# Minibinder designs against a DUF192 domain-containing protein from Gammaproteobacteria

Target sequence: MNFLCYIKTKALLGVVLWSVLLSTGCDARELVTVEVGGIPVSVEVASDPDARRIGLMSRRHLDADKGMLFVFPRQEIKAIWMRDTLIPLDVGFFDMKGMLVNYLSMEPRTETLHFSVAPAIYALEMNQGWYEANGIEPGMRLELPYAIQGR

Starting binder: MEETVFKVVRKTIGGKKYIIGVGFIVVDGKVFVQSVNIVPEDEKHHGDFEPDDEDLLEAKDEVFEIIEDEVEEKGLTVEEAVDRAVELLEEKLQ

Here is the predicted structure of the unmutated complex.
């Protein structure tokens, strides 16, 4: 199956913008620009059970400004692990209002469960060190360009 | 004082290996069940500690409702709630 990868962006007054990415020759994930504490990051979105189970486990490299946003169907205490993941990551958990609850550093190929300290509905994975390097602290806000519903 | 507690149990059910996780919030010594999850141990997993199999999703949701009620009615400890959740999952998945 061949896909063309491009972003179509329209700036309309009062309209939420969204993008559909199509790749050619390989599976390319849709990239969405989100903001954390006003800092833009480009993320792949994992909003269904299979995408969340896979996560970033096949990656040997993640660009400094790229990550993955996990979107869950319900706000609950969340647990994330790195059993089959090859690169070191940080994870930030965000509540339904987009407020950062906590973030944690995670080591590759470990079975340590990493928990949100309060109910969360989003998890954002970035290269390890990203949260500290950008001065991101609990209470700072994740902002999405449009509503994304977890399944 | 509020504390988050997460317990993990490995179990073979019906010849298949699973990892079961039960999450709690404890407020001033009172236990509230927050999650029940189960994943196959032999599947590759990176991200969410939640099953993507529909039968597992149904089983864990049913067990969660039962455990939530029993903890409230009987005042179960974390350990008792975990043991009960495992027992119920064994019944549903064998």
């Amino acid at each position: 199956m061949n896909f063309l990868c491009y972003i179509k962006t329209k700036a309309l007054l009062g309209v939420v913008l969204w993008s559909v990415l199509l790749s050619t020759g390989c599976d390319a994930r849709e990239l969405v620009t989100v903001e954390v504490g006003g800092i833009p990051v480009s993320v792949e979105v994992a909003s269904d059970p299979d995408a969340r189970r896979i996560g970033l486990m096949s990656r040997r490299h993640l660009d400094a400004d790229k990550g993955m946003l996990f979107v869950f169907p319900r706000q609950e205490i969340k647990a994330i692990w790195m059993r089959d993941t090859l690169i070191p990551l940080d994870v930030g958990f965000f509540d339904m209002k987009g407020m950062l609850v906590n973030y944690l550093s995670m080591e590759p190929r470990t079975e340590t469960l990493h928990f949100s300290v309060a109910p969360a509905i989003y998890a954002l994975e970035m290269n390890q060190g990203w949260y500290e390097a950008n001065g991101i602290e609990p209470g700072m806000r994740l902002e999405l360009p449009y509503a994304i519903q977890g399944r | 004082m509020e504390e988050t507690v997460f317990k993990v149990v490995r179990k073979t059910i019906g010849g298949k290996k699973y990892i079961i996780g039960v999450g709690f919030i404890v407020v001033d010594g009172k236990v509230f069940v927050q999650s029940v999850n189960i994943v196959p141990e032999d599947e590759k997993h990176h991200g969410d500690f939640e099953p993507d199999d529909e039968d597992l999703l149904e089983a864990k949701d049913e067990v969660f409702e039962i455990i939530e009620d029993e903890v409230e009615e009987k005042g179960l400890t974390v350990e008792e709630a975990v043991d009960r959740a495992v027992e119920l999952l064994e019944e549903k998945l064998q």

All structures and binding effects described here were computed, and would need to be confirmed by experiment.

Design 1. Val5→Ile changed a residue in the binder's first strand that had no steady contact with the target. Predicted affinity was about the same, and the starting binder remained the template. Ile5 made no steady contact either, which probably explains why the extra methylene group mattered little, although binder Leu57 picked up packing against target Pro49.

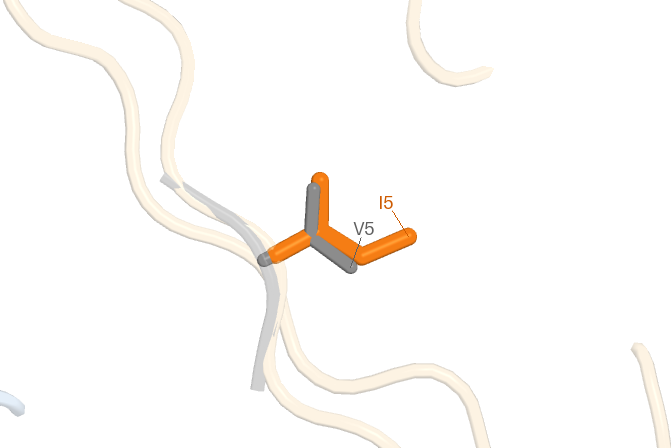
Val5→Ile, with no target residue near enough to draw; close-ups show the old side chain in gray, the new one in orange and target residues in blue. Throughout, dashed lines are the polar contacts of just the one model drawn; the discussion ignores those that don't recur across predictions.

Design 2. Lys60→Glu reversed a charge in the binder's first helix, where the lysine lay close to the similarly charged target Arg74. The design ranked lower and was not kept. It could not be placed on the target with confidence. An acid might have been expected to suit a neighboring arginine, so this contact did not explain the result.

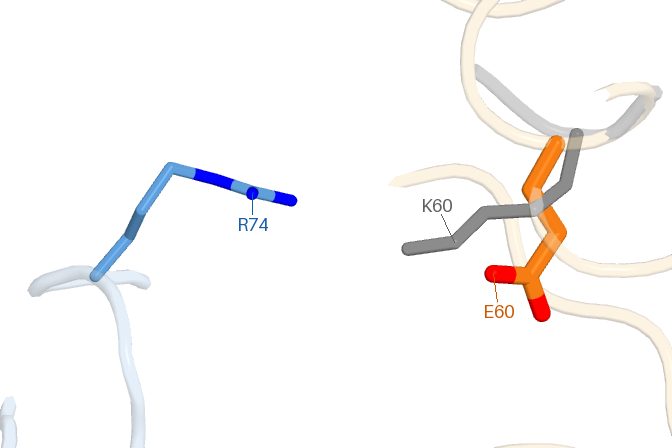
Lys60→Glu beside target Arg74.

Design 3. Phe49→Gln altered a binder loop residue that packed against target Ala79 and Leu113 and shared a backbone hydrogen bond with Ala79. The substitution was predicted to weaken binding and was dropped. No reliable binding mode emerged, possibly because a flexible, polar amide was a poor replacement for an aromatic ring on this nonpolar patch.

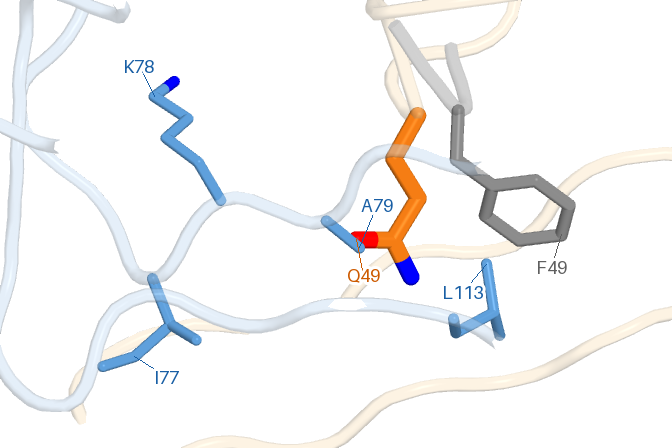
Phe49→Gln with target Ile77, Lys78, Ala79 and Leu113.

Design 4. Gly21→Tyr added a side chain in the binder's second strand, where the glycine had no steady target contact. Predicted affinity was much higher, and this design became the template. Tyr21 packed against target Ala79 and Phe115, and binder Val8 now reached Phe115 too, while binder Phe6 gave up its contact with Ala79. The ring probably filled space left empty by glycine, burying more of the target's hydrophobic surface.

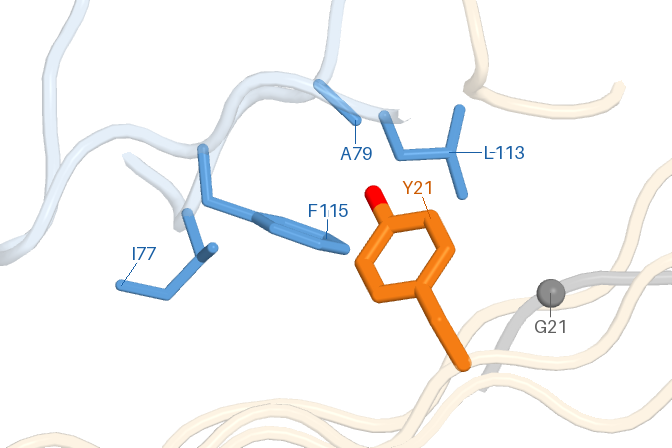
Gly21→Tyr with target Ile77, Ala79, Leu113 and Phe115.

Design 5. Tyr21→Asn put a small polar residue in place of the ring lying on target Ala79 and Phe115. The design ranked far lower, so Tyr21 stayed. The modelled complex was too uncertain to interpret, but asparagine was probably too short and too polar to cover the same surface.

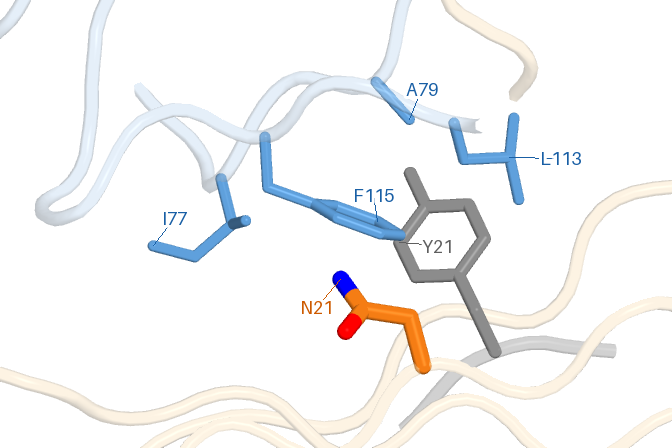
Tyr21→Asn with target Ile77, Ala79, Leu113 and Phe115.

Design 6. Phe49→Tyr added a hydroxyl to the binder loop ring, which in this template packed against target Ala79, Trp81 and Leu113. Predicted affinity was essentially unchanged, and the template was retained. Tyr49 lay instead against target Arg52 and Arg53, with a backbone hydrogen bond to Arg52. Binder Asp48 shifted to target Ala79, and the salt bridges to target Arg52 and Glu111 disappeared. The loop seemed to have traded one set of contacts for another of similar value.

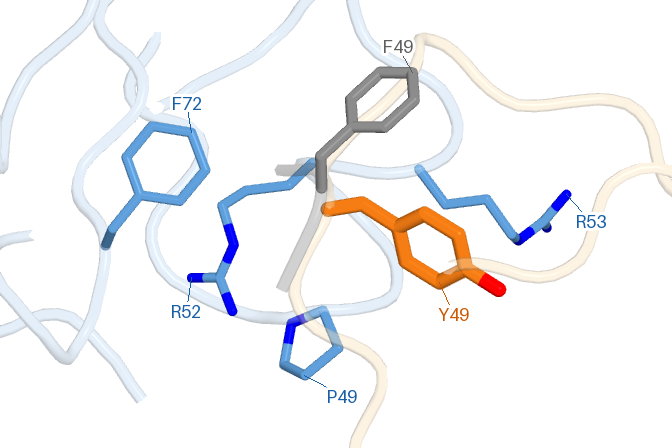
Phe49→Tyr with target Pro49, Arg52, Arg53 and Phe72.

Design 7. Ser35→Thr added a methyl group to a residue in the binder's third strand that packed against target Ile77. The design ranked higher and was adopted as the template. Thr35 touched the same isoleucine, and binder Asp52 lost its salt bridge to target Arg53, so the contacts offered no clear explanation. Threonine's preference for strands, or a snugger fit against Ile77, may have helped.

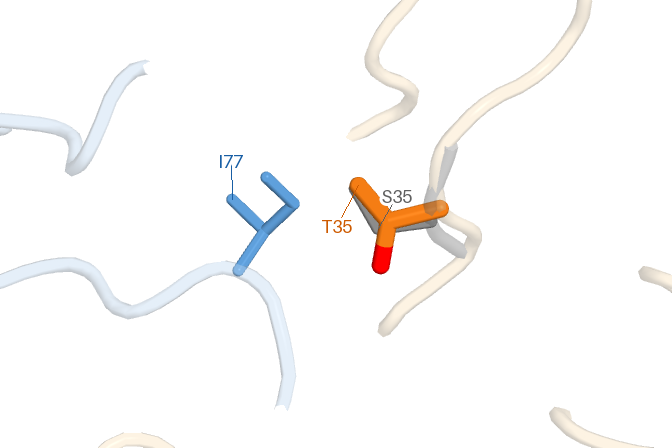
Ser35→Thr beside target Ile77.

Design 8. Tyr21→Leu + Glu50→Phe changed two binder sites. Tyr21 packed against target Ala79 and Phe115, while Glu50, in the loop, packed against target Phe72 and formed a salt bridge with Lys78, close to the like charge of Glu76. Together the substitutions were predicted to weaken binding greatly, and neither was kept. The binder had no dependable placement. Loss of the ring, the salt bridge or both could have been responsible.

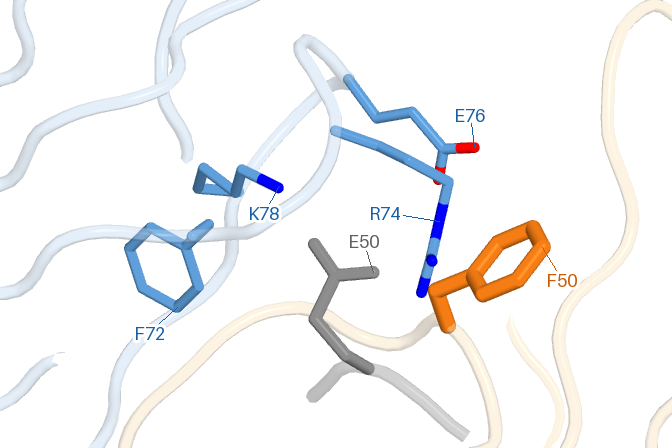
Glu50→Phe with target Phe72, Arg74, Glu76 and Lys78.

Design 9. Glu41→His replaced a binder loop residue that only grazed target Arg83. The design ranked about level with the template, which stayed in place. His41 packed against target Trp81, but binder His45 lost its backbone hydrogen bond to Trp81, and binder His46 lost contacts with target Arg53 and Gly55. The gain and the losses may have cancelled out.

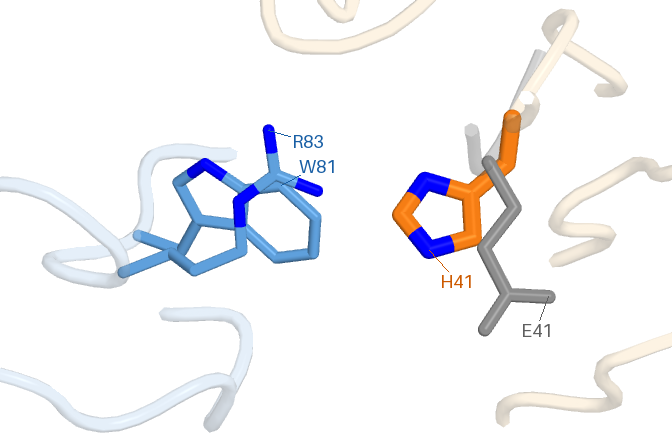
Glu41→His with target Trp81 and Arg83.

Design 10. Phe6→Tyr added a hydroxyl to a ring in the binder's first strand that packed against target Ile77 and Phe115. Predicted affinity was much lower, and Phe6 was retained. Tyr6 kept both contacts and added a hydrogen bond to the backbone of target Ser116, but binder Val8 no longer packed against Phe115. Accommodating the hydroxyl may have disturbed the hydrophobic cluster, though the contacts hardly accounted for so large a drop.

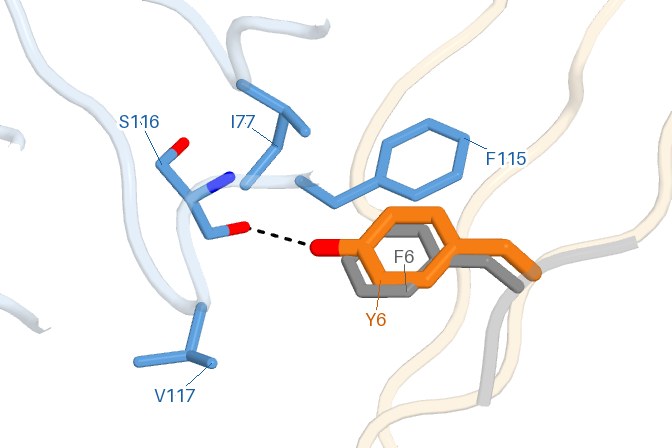
Phe6→Tyr with target Ile77, Phe115, Ser116 and Val117.

Design 11. Arg10→Gln removed a charge from the binder's first strand, where the arginine formed a salt bridge with target Glu111. This design ranked lower and was set aside. The shorter, neutral Gln10 had no steady target contact. The missing ion pair was the likely cause, although design 6 had lost it amid other rearrangements at no net cost.

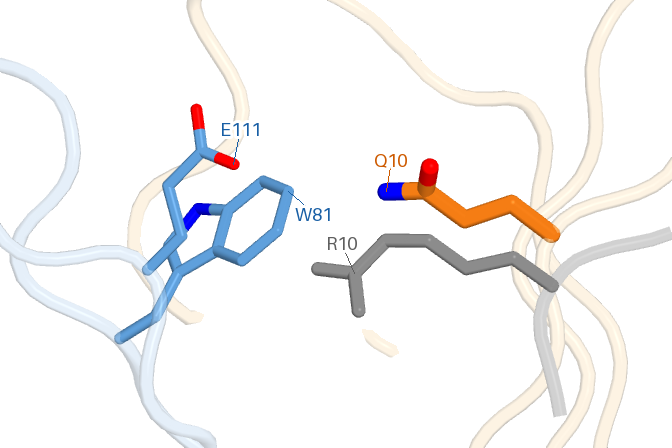
Arg10→Gln with target Trp81 and Glu111.

Design 12. Her binder loop was changed by His45→Asp, at a residue that packed against target Arg53 and made a backbone hydrogen bond to Trp81. The substitution was predicted to weaken binding sharply and was not carried forward. Asp45 kept the hydrogen bond but lost the packing, and binder contacts with target Phe72, Glu76 and Ile77 also fell away. A small carboxylate probably could not stand in for the imidazole ring, with consequences beyond its own site.

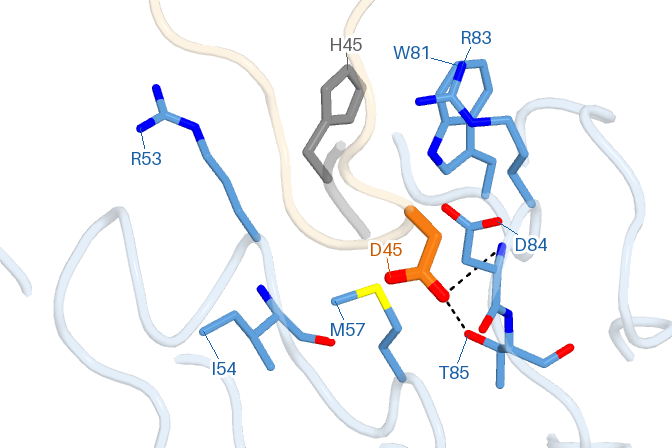
His45→Asp with target Arg53, Met57, Trp81, Arg83 and Asp84.

Design 13. Leu57→Asp introduced a charge in the binder's first helix, at a residue in only marginal contact with target Arg74. The design ranked far below the template and was discarded. Asp57 was equally peripheral, yet binder Arg10, Gln34 and Glu50 lost their respective contacts with target Glu111, Ile77 and Phe72. The effect may have been indirect, since aspartate favors helices much less than leucine and could have unsettled the binder's own packing.

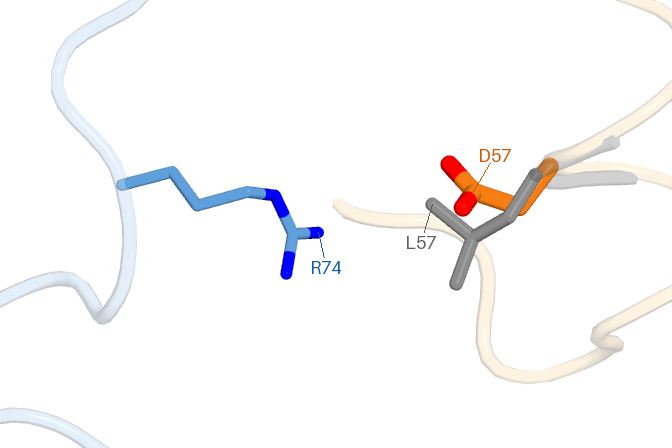
Leu57→Asp beside target Arg74.

Design 14. Gly47→Gln + Lys60→Glu altered the binder's loop and first helix. Gly47 lightly touched target Arg52, Phe70, Phe72 and Ala79 through Trp81, while Lys60, still near target Arg74, now formed a salt bridge with target Glu76. Predicted affinity was far lower, and the template stood. The prediction settled on no trustworthy arrangement. Glu60 had already fared poorly alone, perhaps through repulsion from Glu76, so the effect of Gln47 remained unknown.

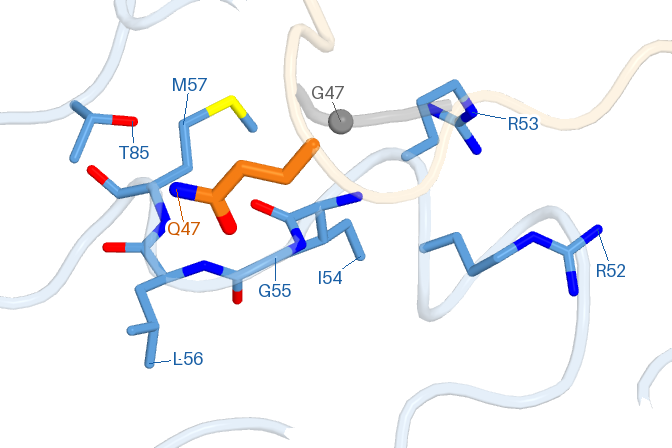
Gly47→Gln with target Arg52 through Met57 and Thr85.

Design 15. Gly47→Leu + Lys60→Arg changed the same binder sites, the glycine with its light contacts and the lysine paired with target Glu76. The pair was predicted to strengthen binding, and both substitutions entered the template. Leu47 packed against target Ala79 and Leu113 and formed a backbone hydrogen bond with Ala79, while binder Asp48 gained packing against target Phe72. Arg60 preserved the salt bridge. Added hydrophobic burial was a plausible reason, but neither substitution was tested alone.

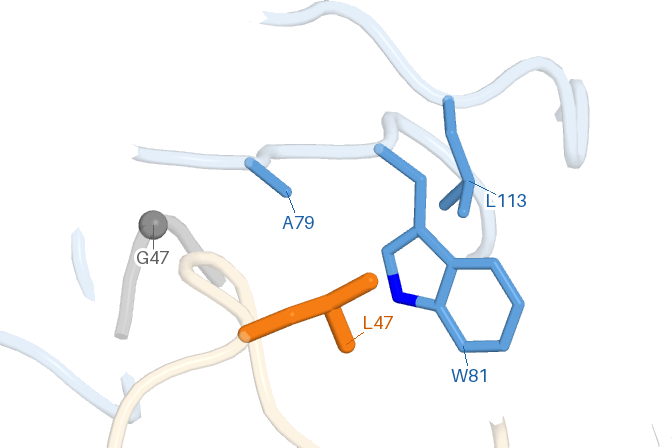
Gly47→Leu with target Ala79, Trp81 and Leu113.

Design 16. Gln34→Trp + His46→Lys replaced two binder residues that combined packing with hydrogen bonding. Gln34, in the third strand, lay against target Ile77 and bonded to the backbone of Val117. His46, in the loop, lay against target Phe70, Phe72 and Ile80 and bonded to Glu125. The design ranked much lower and was not kept. Trp34 packed against target Glu76 and Ile77, and Lys46 only against target Trp81. Losing both hydrogen bonds and the histidine's pocket probably hurt, but the blame could not be divided.

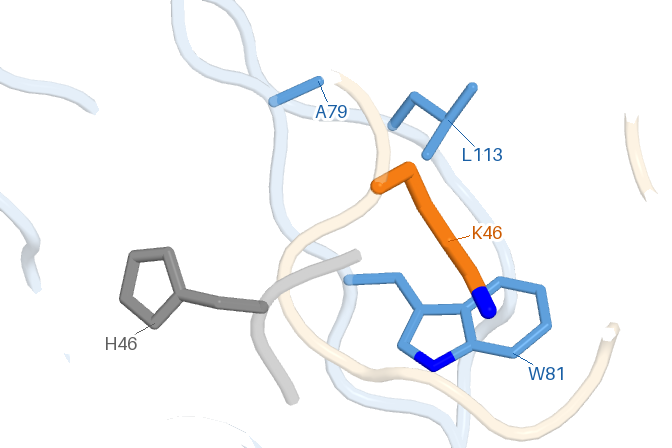
His46→Lys with target Ala79, Trp81 and Leu113.

Design 17. Glu43→Leu + Arg60→Ala removed two binder charges. Glu43, in the loop, just brushed target Arg53 and Arg83, and Arg60 paired with target Glu76. Predicted affinity was markedly lower, so both original residues stayed. No convincing complex was obtained. Alanine could not have maintained the salt bridge, but losing an acid near two target arginines may also have contributed.

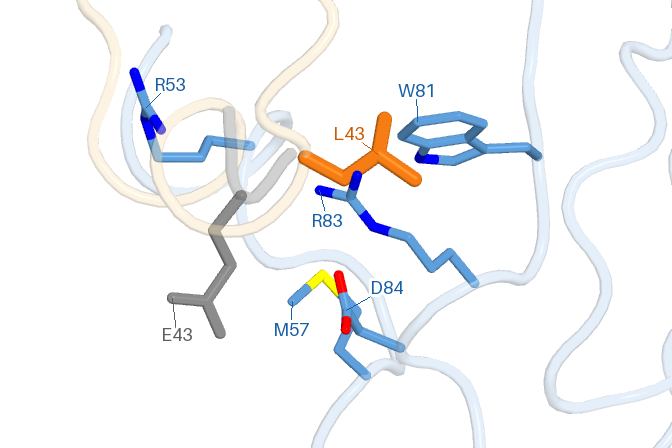
Glu43→Leu with target Arg53, Met57, Trp81, Arg83 and Asp84.

Design 18. Lys44→Met placed a nonpolar side chain in the binder loop, where the lysine packed against target Arg53 and made a backbone hydrogen bond to Trp81. The design ranked lower, leaving the template unchanged. Met44 packed against target Ile80, Trp81 and Leu113, with a backbone hydrogen bond to Arg83, while binder Arg60 lost its salt bridge to target Glu76. The methionine may have drawn the loop into a less favorable arrangement despite its new contacts.

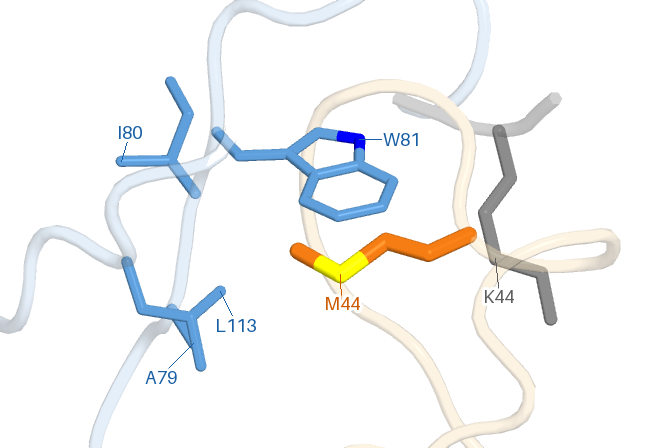
Lys44→Met with target Ala79, Ile80, Trp81 and Leu113.

The best binder overall was design 15, carrying Gly21→Tyr + Ser35→Thr + Gly47→Leu + Lys60→Arg. It ranked far higher than the starting binder, and its interface was predicted with confidence.

Final binder: MEETVFKVVRKTIGGKKYIIYVGFIVVDGKVFVQTVNIVPEDEKHHLDFEPDDEDLLEARDEVFEIIEDEVEEKGLTVEEAVDRAVELLEEKLQ

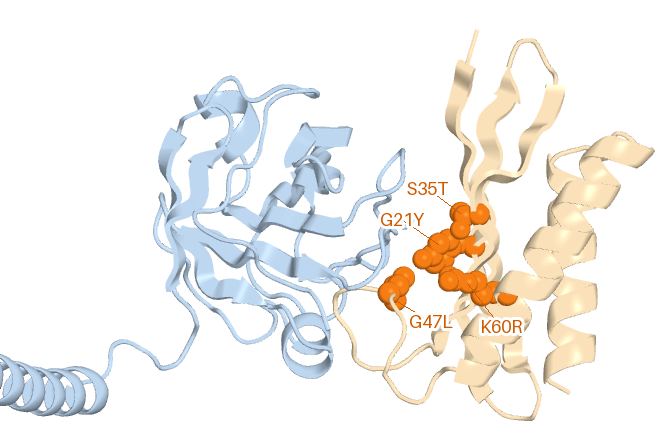
The final complex, with the target in pale blue, the binder in pale orange and side chains that differ from the start as orange spheres.

The predictions favored covering the target's hydrophobic surface at Ile77, Ala79, Leu113 and Phe115. On the binder, that meant phenylalanine at 6, valine at 8, tyrosine at 21, threonine at 35 and, alongside Arg60, leucine at 47. Filling the space at 21 gave the largest predicted gain. Position 49 accepted either phenylalanine or tyrosine.

In the final model, binder His45 and His46 anchored the loop against target Phe70 and hydrogen-bonded to target Glu125, while the loop backbone bonded to target Arg53, Ala79 and Trp81. The predictions also favored positive side chains at binder positions 10 and 60, facing target Glu111 and Glu76.

They disfavored small or flexible polar replacements for the binder's rings at 21 and 49, a hydroxyl on the ring at 6, acids at 45, 57 and 60, and methionine at 44. A new hydrogen bond or hydrophobic contact was not enough to raise predicted affinity in several designs that lost contacts elsewhere.